The target is a response regulatory domain-containing protein from Gammaproteobacteria.

Target sequence, possibly one domain of the protein: MISSETSPVETRIVIIDDEPQIRKFLDIALRTQKYKTTLCETGYKGLEALATQGADLVILDLGLPDLDGKEVLQELRSWSNVPVIVLSVRADEYEKVALLDAGANDYMTKPFSVQELLARIRVILRNQPIQQEAHIYDDGYLKVDVTQRLVWVEQQPITLTRKEFRWCFKKYAETKQVEF

Starting minibinder sequence: DKEEYKELFKELFEEYYNDLPLDDREREAFQSIYEQFENAEGDDEDMEELFQEFLDFLLKEMQQ

The two are predicted to dock like this:
Amino acid sequence: MISSETSPVETRIVIIDDEPQIRKFLDIALRTQKYKTTLCETGYKGLEALATQGADLVILDLGLPDLDGKEVLQELRSWSNVPVIVLSVRADEYEKVALLDAGANDYMTKPFSVQELLARIRVILRNQPIQQEAHIYDDGYLKVDVTQRLVWVEQQPITLTRKEFRWCFKKYAETKQVEF
Amino acid sequence: DKEEYKELFKELFEEYYNDLPLDDREREAFQSIYEQFENAEGDDEDMEELFQEFLDFLLKEMQQ
Repeated sequence: MISSETSPVETRIVIIDDEPQIRKFLDIALRTQKYKTTLCETGYKGLEALATQGADLVILDLGLPDLDGKEVLQELRSWSNVPVIVLSVRADEYEKVALLDAGANDYMTKPFSVQELLARIRVILRNQPIQQEAHIYDDGYLKVDVTQRLVWVEQQPITLTRKEFRWCFKKYAETKQVEF
Repeated sequence: DKEEYKELFKELFEEYYNDLPLDDREREAFQSIYEQFENAEGDDEDMEELFQEFLDFLLKEMQQ
């Protein structure tokens, strides 16, 4: 057995689902695959977590208490291309098409199997090219790449803490009328 | 690893055993699965496979 050194890069999955039993279940299932999870019970908390911590994939339930899941997806797509798998109890063809048009990468109906979900996650993560729609603020003095979480002042790259970047992101979000 | 799966299974067992509307036969099957985990002698891949089957069982019960 070759021990690998701990990789500083862990795959992070954000789970947005208001049912505590489902959130706990998915947390445990994904941890067996060595994914790092962030659990969010509302759409607003999901969007905030994605803005401040980022993620490699999002699992999004439609039945959220604060926002329609489609609204969460639309807001996310105004500043992020992170892959999204939607989970829903309904398989209406119209709703499936509408979610894919809004930017979902995959759609699964309940009931689903854990093995199917994990396989879809693996496929999405393996096939994710760097397709960058530019989510960039640049006024000549301050440049912010929201997707890559990079900041330049007077064309000099600077390193921000997570808290400092969240502050800069809030300024970018205000220019795009994104609410948390 | 084997210890990690046992701990995760224990966490799921405690979380869901009393919350699911299981009849006596289902509860006994649930406890039999728990004992299989405690007595499992396979490698990590065997434990992962057993754990995935257990997760599928739980998810099916929650999605009824």

All structures and binding effects here are computed predictions, not measurements.

## Mutant 1: L12E/Q52P

The binder's L12, in helix 1, packs against target I28, while Q52, in helix 3, only grazes target T32, Q33, V114, Q115 and L118. What does L12E/Q52P do?

It is predicted to weaken binding, and the starting design remains the running best. The model cannot place the mutant with confidence. A charge beside isoleucine and a proline within a helix are both plausible causes, but their effects cannot be separated.

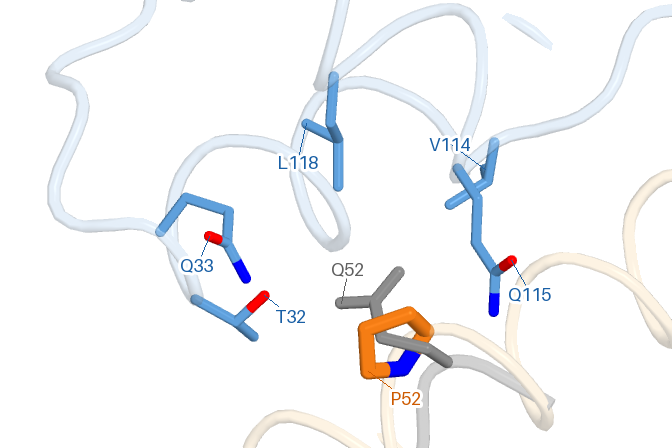
Q52P near target T32, Q33, V114, Q115 and L118, with the old side chain gray, the new one orange and target residues blue. These views use one predicted model apiece and draw its polar contacts as dashes; the text follows the consensus of the predictions, so the two can differ.

## Mutant 2: L8V/L59G

Binder L8 in helix 1 rests on target I28 and T32, and L59 in helix 3 on target F25, F112 and S113. How does L8V/L59G compare with the start?

It ranks about the same and is not kept. With no reliable pose, contacts cannot explain the tie, which is weak evidence that either leucine is dispensable.

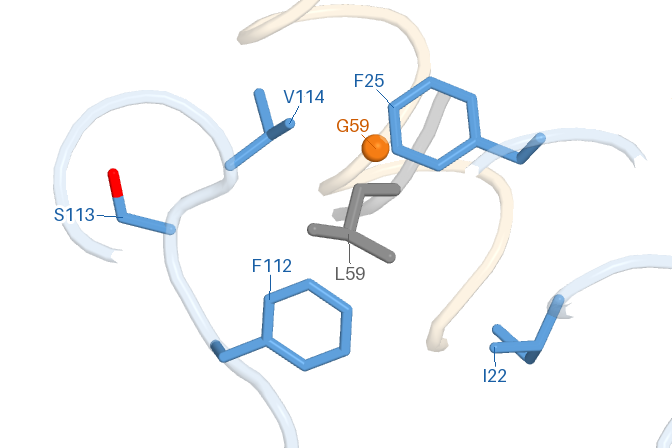
L59G beside target I22, F25, F112, S113 and V114.

## Mutant 3: Q52M

Binder Q52 lies at the edge of contact with the target's V114 to L118 stretch. What follows from Q52M alone?

The mutant is more likely to bind, by the model, and becomes the running best. M52 packs against target T32, Q115 and L118, while binder D56 gains a hydrogen bond to S113 and contact with V114. A flexible, nonpolar side chain probably suits this partly hydrophobic patch better than an amide.

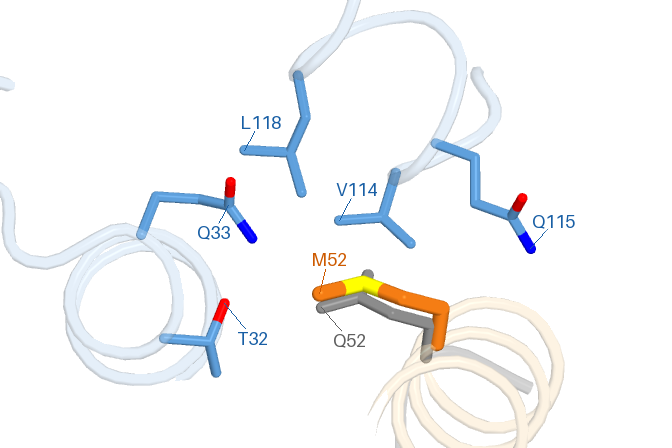
Q52M among target T32, Q33, V114, Q115 and L118.

## Mutant 4: E14D

Binder E14, in helix 1, has no lasting contact with the target. Does shortening it with E14D matter?

The prediction is essentially unchanged, so E14 stays. D14 makes no steady contact either, which probably explains the tie, although binder D56 stops packing against target V114.

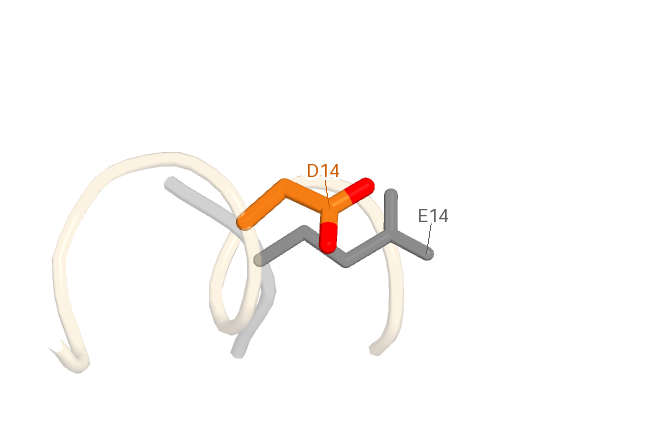
E14D, with no target residue near enough to draw.

## Mutant 5: Y16K

Binder Y16, in helix 1, hydrogen-bonds to the backbone of target Q21 and F25 and packs against Q21. What is the effect of Y16K?

The modelled interaction gets weaker, and Y16 is retained. No dependable pose emerges. Lysine can donate hydrogen bonds, but it probably cannot replace a rigid ring that both covers surface and positions a hydroxyl.

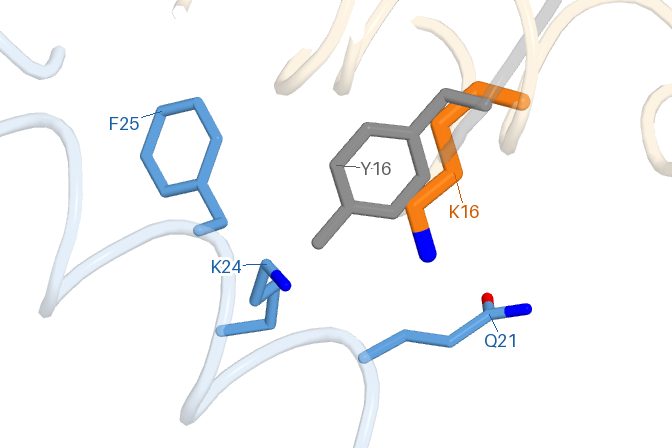
Y16K beside target Q21, K24 and F25.

## Mutant 6: L8F/L12A

In the running best, binder L8 and L12 both lean on target I28. How does L8F/L12A, enlarging one and shrinking the other, fare?

It comes out ahead in the prediction, and both substitutions carry forward. F8 packs against target R31 and T32, A12 only brushes I28, and binder Q63 loses its packing on F112. The redistributed bulk may fit the target helix better, but this comparison cannot credit either substitution alone.

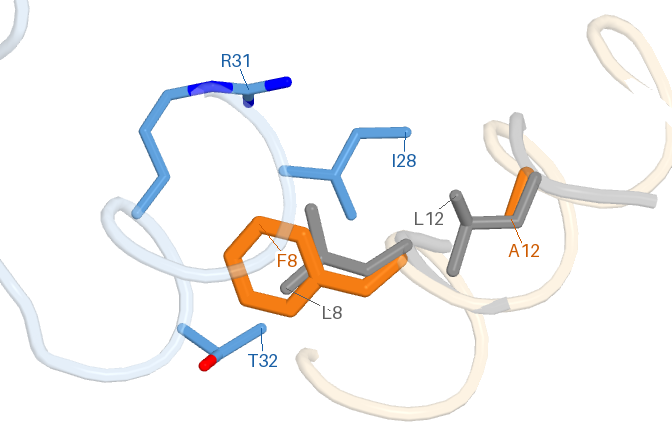
L8F/L12A facing target I28, R31 and T32.

## Mutant 7: E4Y

Binder E4, early in helix 1, forms a salt bridge with K34 in a target loop. What happens with E4Y?

The mutant ranks level with the running best, which keeps E4. Y4 hydrogen-bonds to the backbone of target R31 and T32 and packs against T32, perhaps offsetting the lost salt bridge.

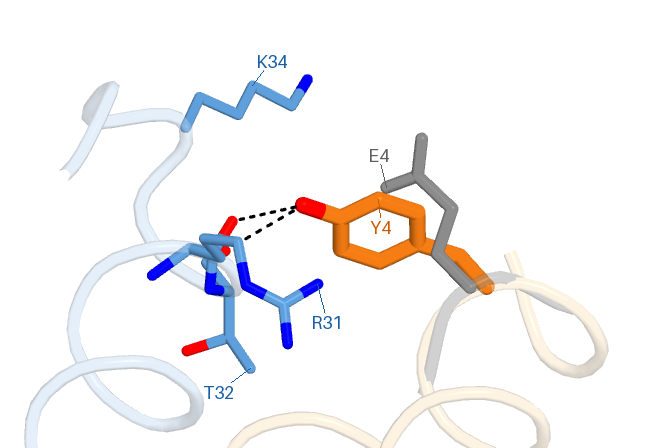
E4Y near target R31, T32 and K34.

## Mutant 8: F8E/E15L

Binder F8 lies against target R31 and T32, and E15, further along helix 1, against target K24. Where does F8E/E15L leave the design?

It falls far behind in the prediction and is dropped. Its pose is uncertain. Glutamate at 8 might pair with R31 but gives up nonpolar surface, while leucine at 15 removes a negative charge near K24. Either could be responsible.

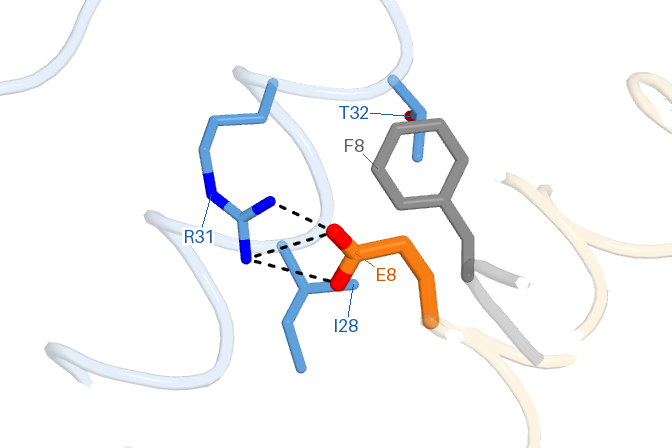
F8E facing target I28, R31 and T32.

## Mutant 9: E15M

Binder E15 packs against target K24. What does E15M do by itself?

It is predicted to weaken binding greatly, so E15 stays. M15 still touches K24, and binder L55 loses contact with target V114, which hardly explains so large a drop. An acid near K24 may matter, consistent with the mutant containing E15L, although E15 shows no salt bridge.

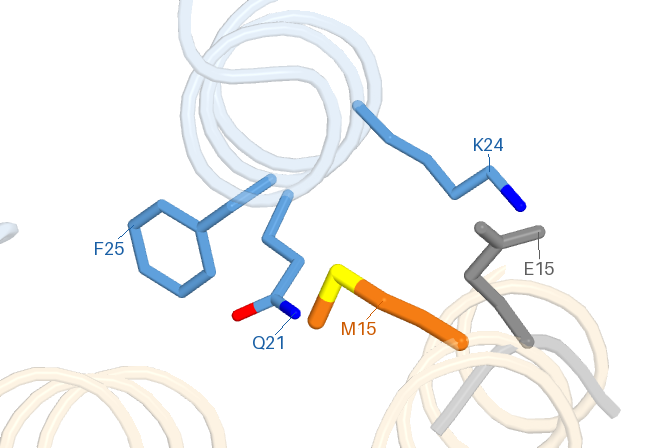
E15M beside target Q21, K24 and F25.

## Mutant 10: L55R/D56E

In helix 3, binder L55 packs against target F25, A29 and V114, while D56 touches V114 and hydrogen-bonds to its backbone. How does L55R/D56E rank?

It ranks far worse and is set aside. The model finds no convincing pose. Arginine would put a charge into a hydrophobic site, and the longer glutamate might miss the backbone, but neither effect is isolated.

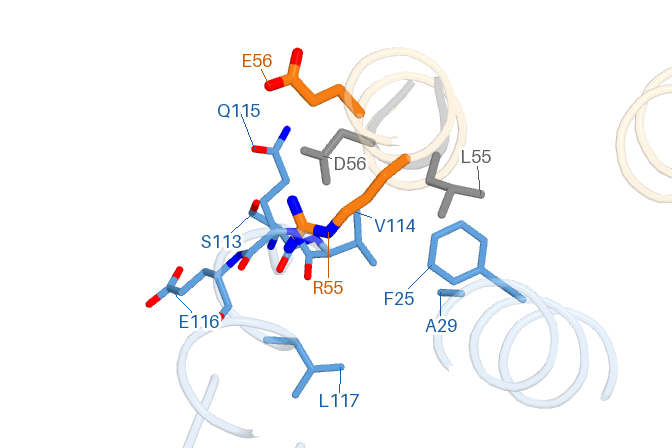
L55R/D56E laid onto the earlier design's pose, with target F25, A29, S113, V114, Q115, E116 and L117.

## Mutant 11: L55I/M62Y

Binder L55 meets target F25, A29 and V114, and M62, near the end of helix 3, meets Q21 and F25. What comes of L55I/M62Y?

By the model, this mutant is much less likely to bind, and neither substitution is kept. It has no trustworthy placement. Isoleucine branches close to the backbone and tyrosine is bulkier than methionine, so either might disturb the fit around F25.

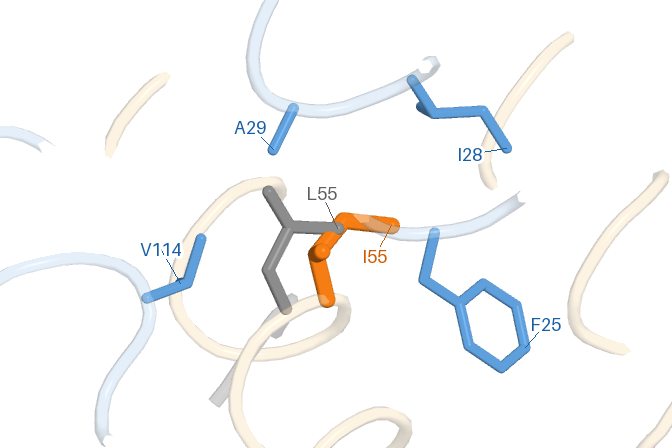
L55I near target F25, I28, A29 and V114.

## Mutant 12: D56Y

Binder D56 sits against target V114 and hydrogen-bonds to its backbone. What if D56Y is the only substitution?

The modelled interaction gets much weaker, and the running best stands. Without a confident pose the reason is tentative, but a large ring may not fit where a short polar side chain approaches the target backbone.

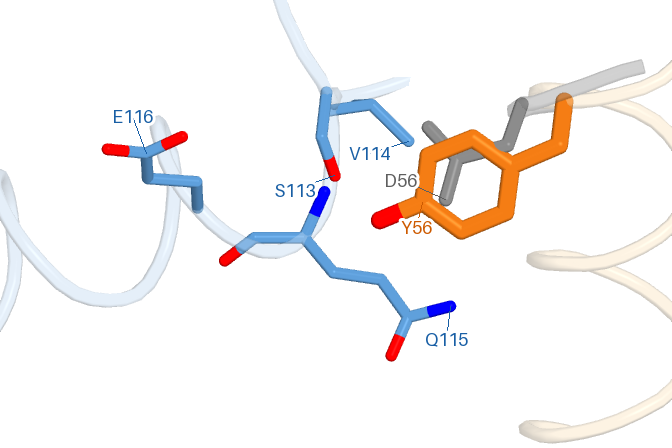
D56Y laid onto the earlier design's pose, with target S113, V114, Q115 and E116.

## Mutant 13: E4R/F51Y

Binder E4 pairs with target K34, and F51 in helix 3 packs against target I28 and T32. Which way does E4R/F51Y move the prediction?

The mutant comes out behind and is not adopted. R4 hydrogen-bonds to the backbone of target R31 and T32 and touches K34. Y51 packs against and hydrogen-bonds to T32 but leaves I28. Binder Y5 and A12 gain contact with T32 and I28 respectively, while E11 stops packing against K24. Like charges near K34, or poorer nonpolar packing at 51, may outweigh the new hydrogen bonds.

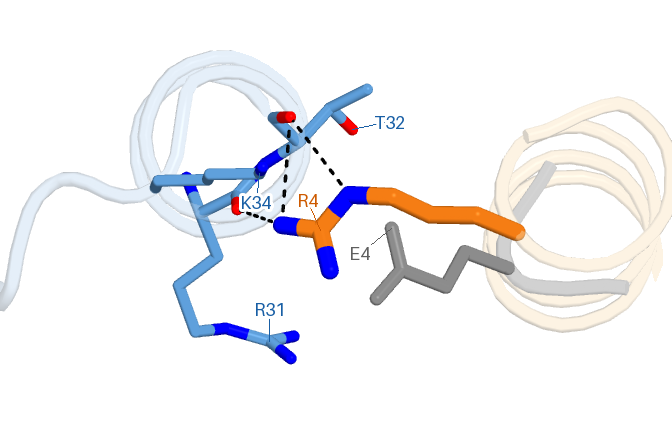
E4R near target R31, T32 and K34.

## Mutant 14: E4S/L55I

Binder E4 holds its salt bridge to target K34, and L55 spans target F25, A29 and V114. What results from E4S/L55I?

It ranks worse, leaving the running best in place. S4 makes no steady contact, and I55 keeps only V114. Binder Y5 gains target T32, and A12 and E15 gain F25, but Y16 loses its hold on Q21 and its hydrogen bond to F25. Both mutants containing L55I fall behind, hinting that leucine's shape matters, though L55I is never tested alone.

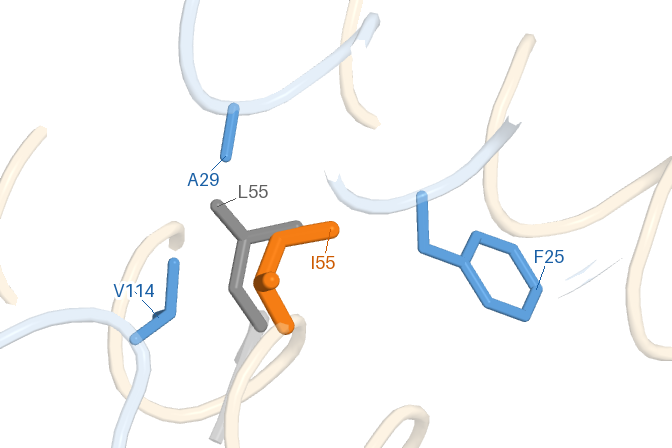
L55I beside target F25, A29 and V114.

## Mutant 15: F8L/M62L

Binder F8 contacts target R31 and T32, and M62 contacts Q21 and F25. How does F8L/M62L, which restores the original residue at 8, compare?

It is predicted to strengthen binding and becomes the running best. L8 reaches target I28 as well as R31 and T32, L62 adds I22, and binder Y5 packs against T32. Broader nonpolar packing is a likely reason, though either leucine could supply the gain.

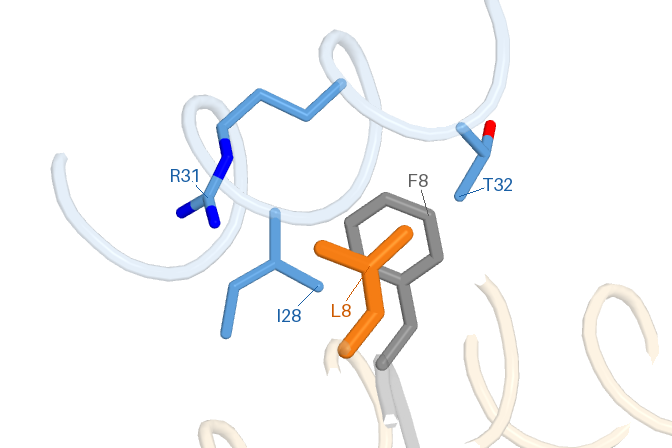
F8L facing target I28, R31 and T32.

## Mutant 16: D19A/D56S

Binder D19, in helix 1, only skims target Q21, and D56 now has just marginal contact with S113, V114 and Q115. What does D19A/D56S change?

The mutant ranks better, and both substitutions are kept. A19 remains at the fringe of Q21, while S56 hydrogen-bonds to target Q115. That bond may help, but so might removing either negative charge.

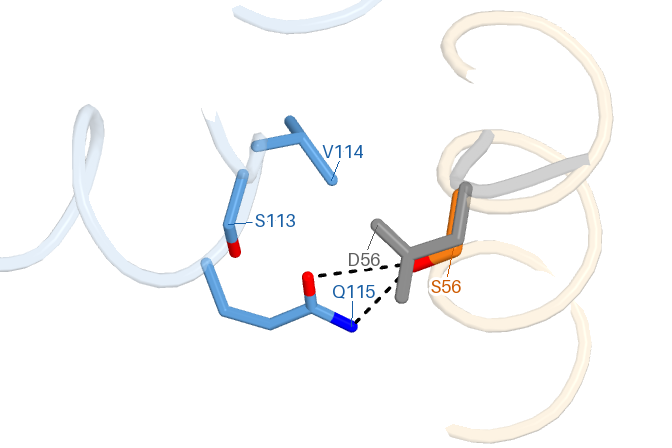
D56S beside target S113, V114 and Q115.

## The overall best design

Mutant 16 is the overall best, carrying L12A/D19A/Q52M/D56S/M62L. It ranks far better than the start, and its interface is predicted with confidence.

Final sequence: DKEEYKELFKEAFEEYYNALPLDDREREAFQSIYEQFENAEGDDEDMEELFMEFLSFLLKELQQ

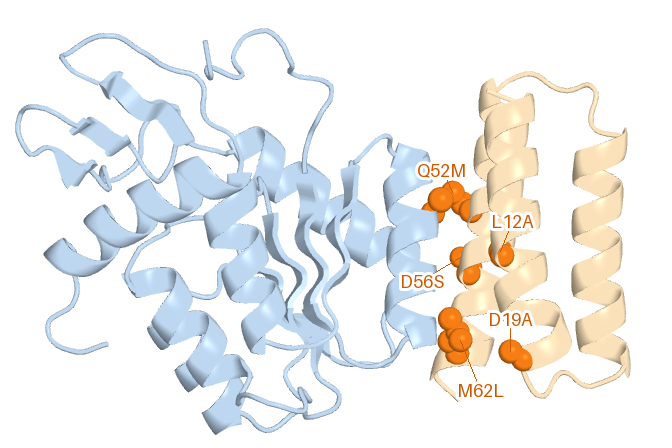
The final complex, with the target pale blue, the binder pale orange and side chains that differ from the start as orange spheres.

## What the target wants

The predictions favor a nonpolar face on binder helix 3. F51 covers target I28 and T32, M52 reaches V114 and L118, and leucines at 55, 58, 59 and 62 gather around F25. Beside them, a small polar residue at 56 suits Q115, and Q63 hydrogen-bonds to the F112 backbone.

On binder helix 1, they favor leucine or phenylalanine at 8, tolerate alanine at 12, and prefer tyrosine to lysine at 16. Glutamates at 4, 11 and 15 face the target's basic K34, R31 and K24, although tyrosine does about as well at 4.

The clearest changes to avoid, each predicted to weaken binding on its own, are methionine at 15, lysine at 16 and tyrosine at 56. Evidence from paired substitutions also cautions against charges at 8, 12 or 55, proline at 52, isoleucine at 55 and tyrosine at 51 or 62.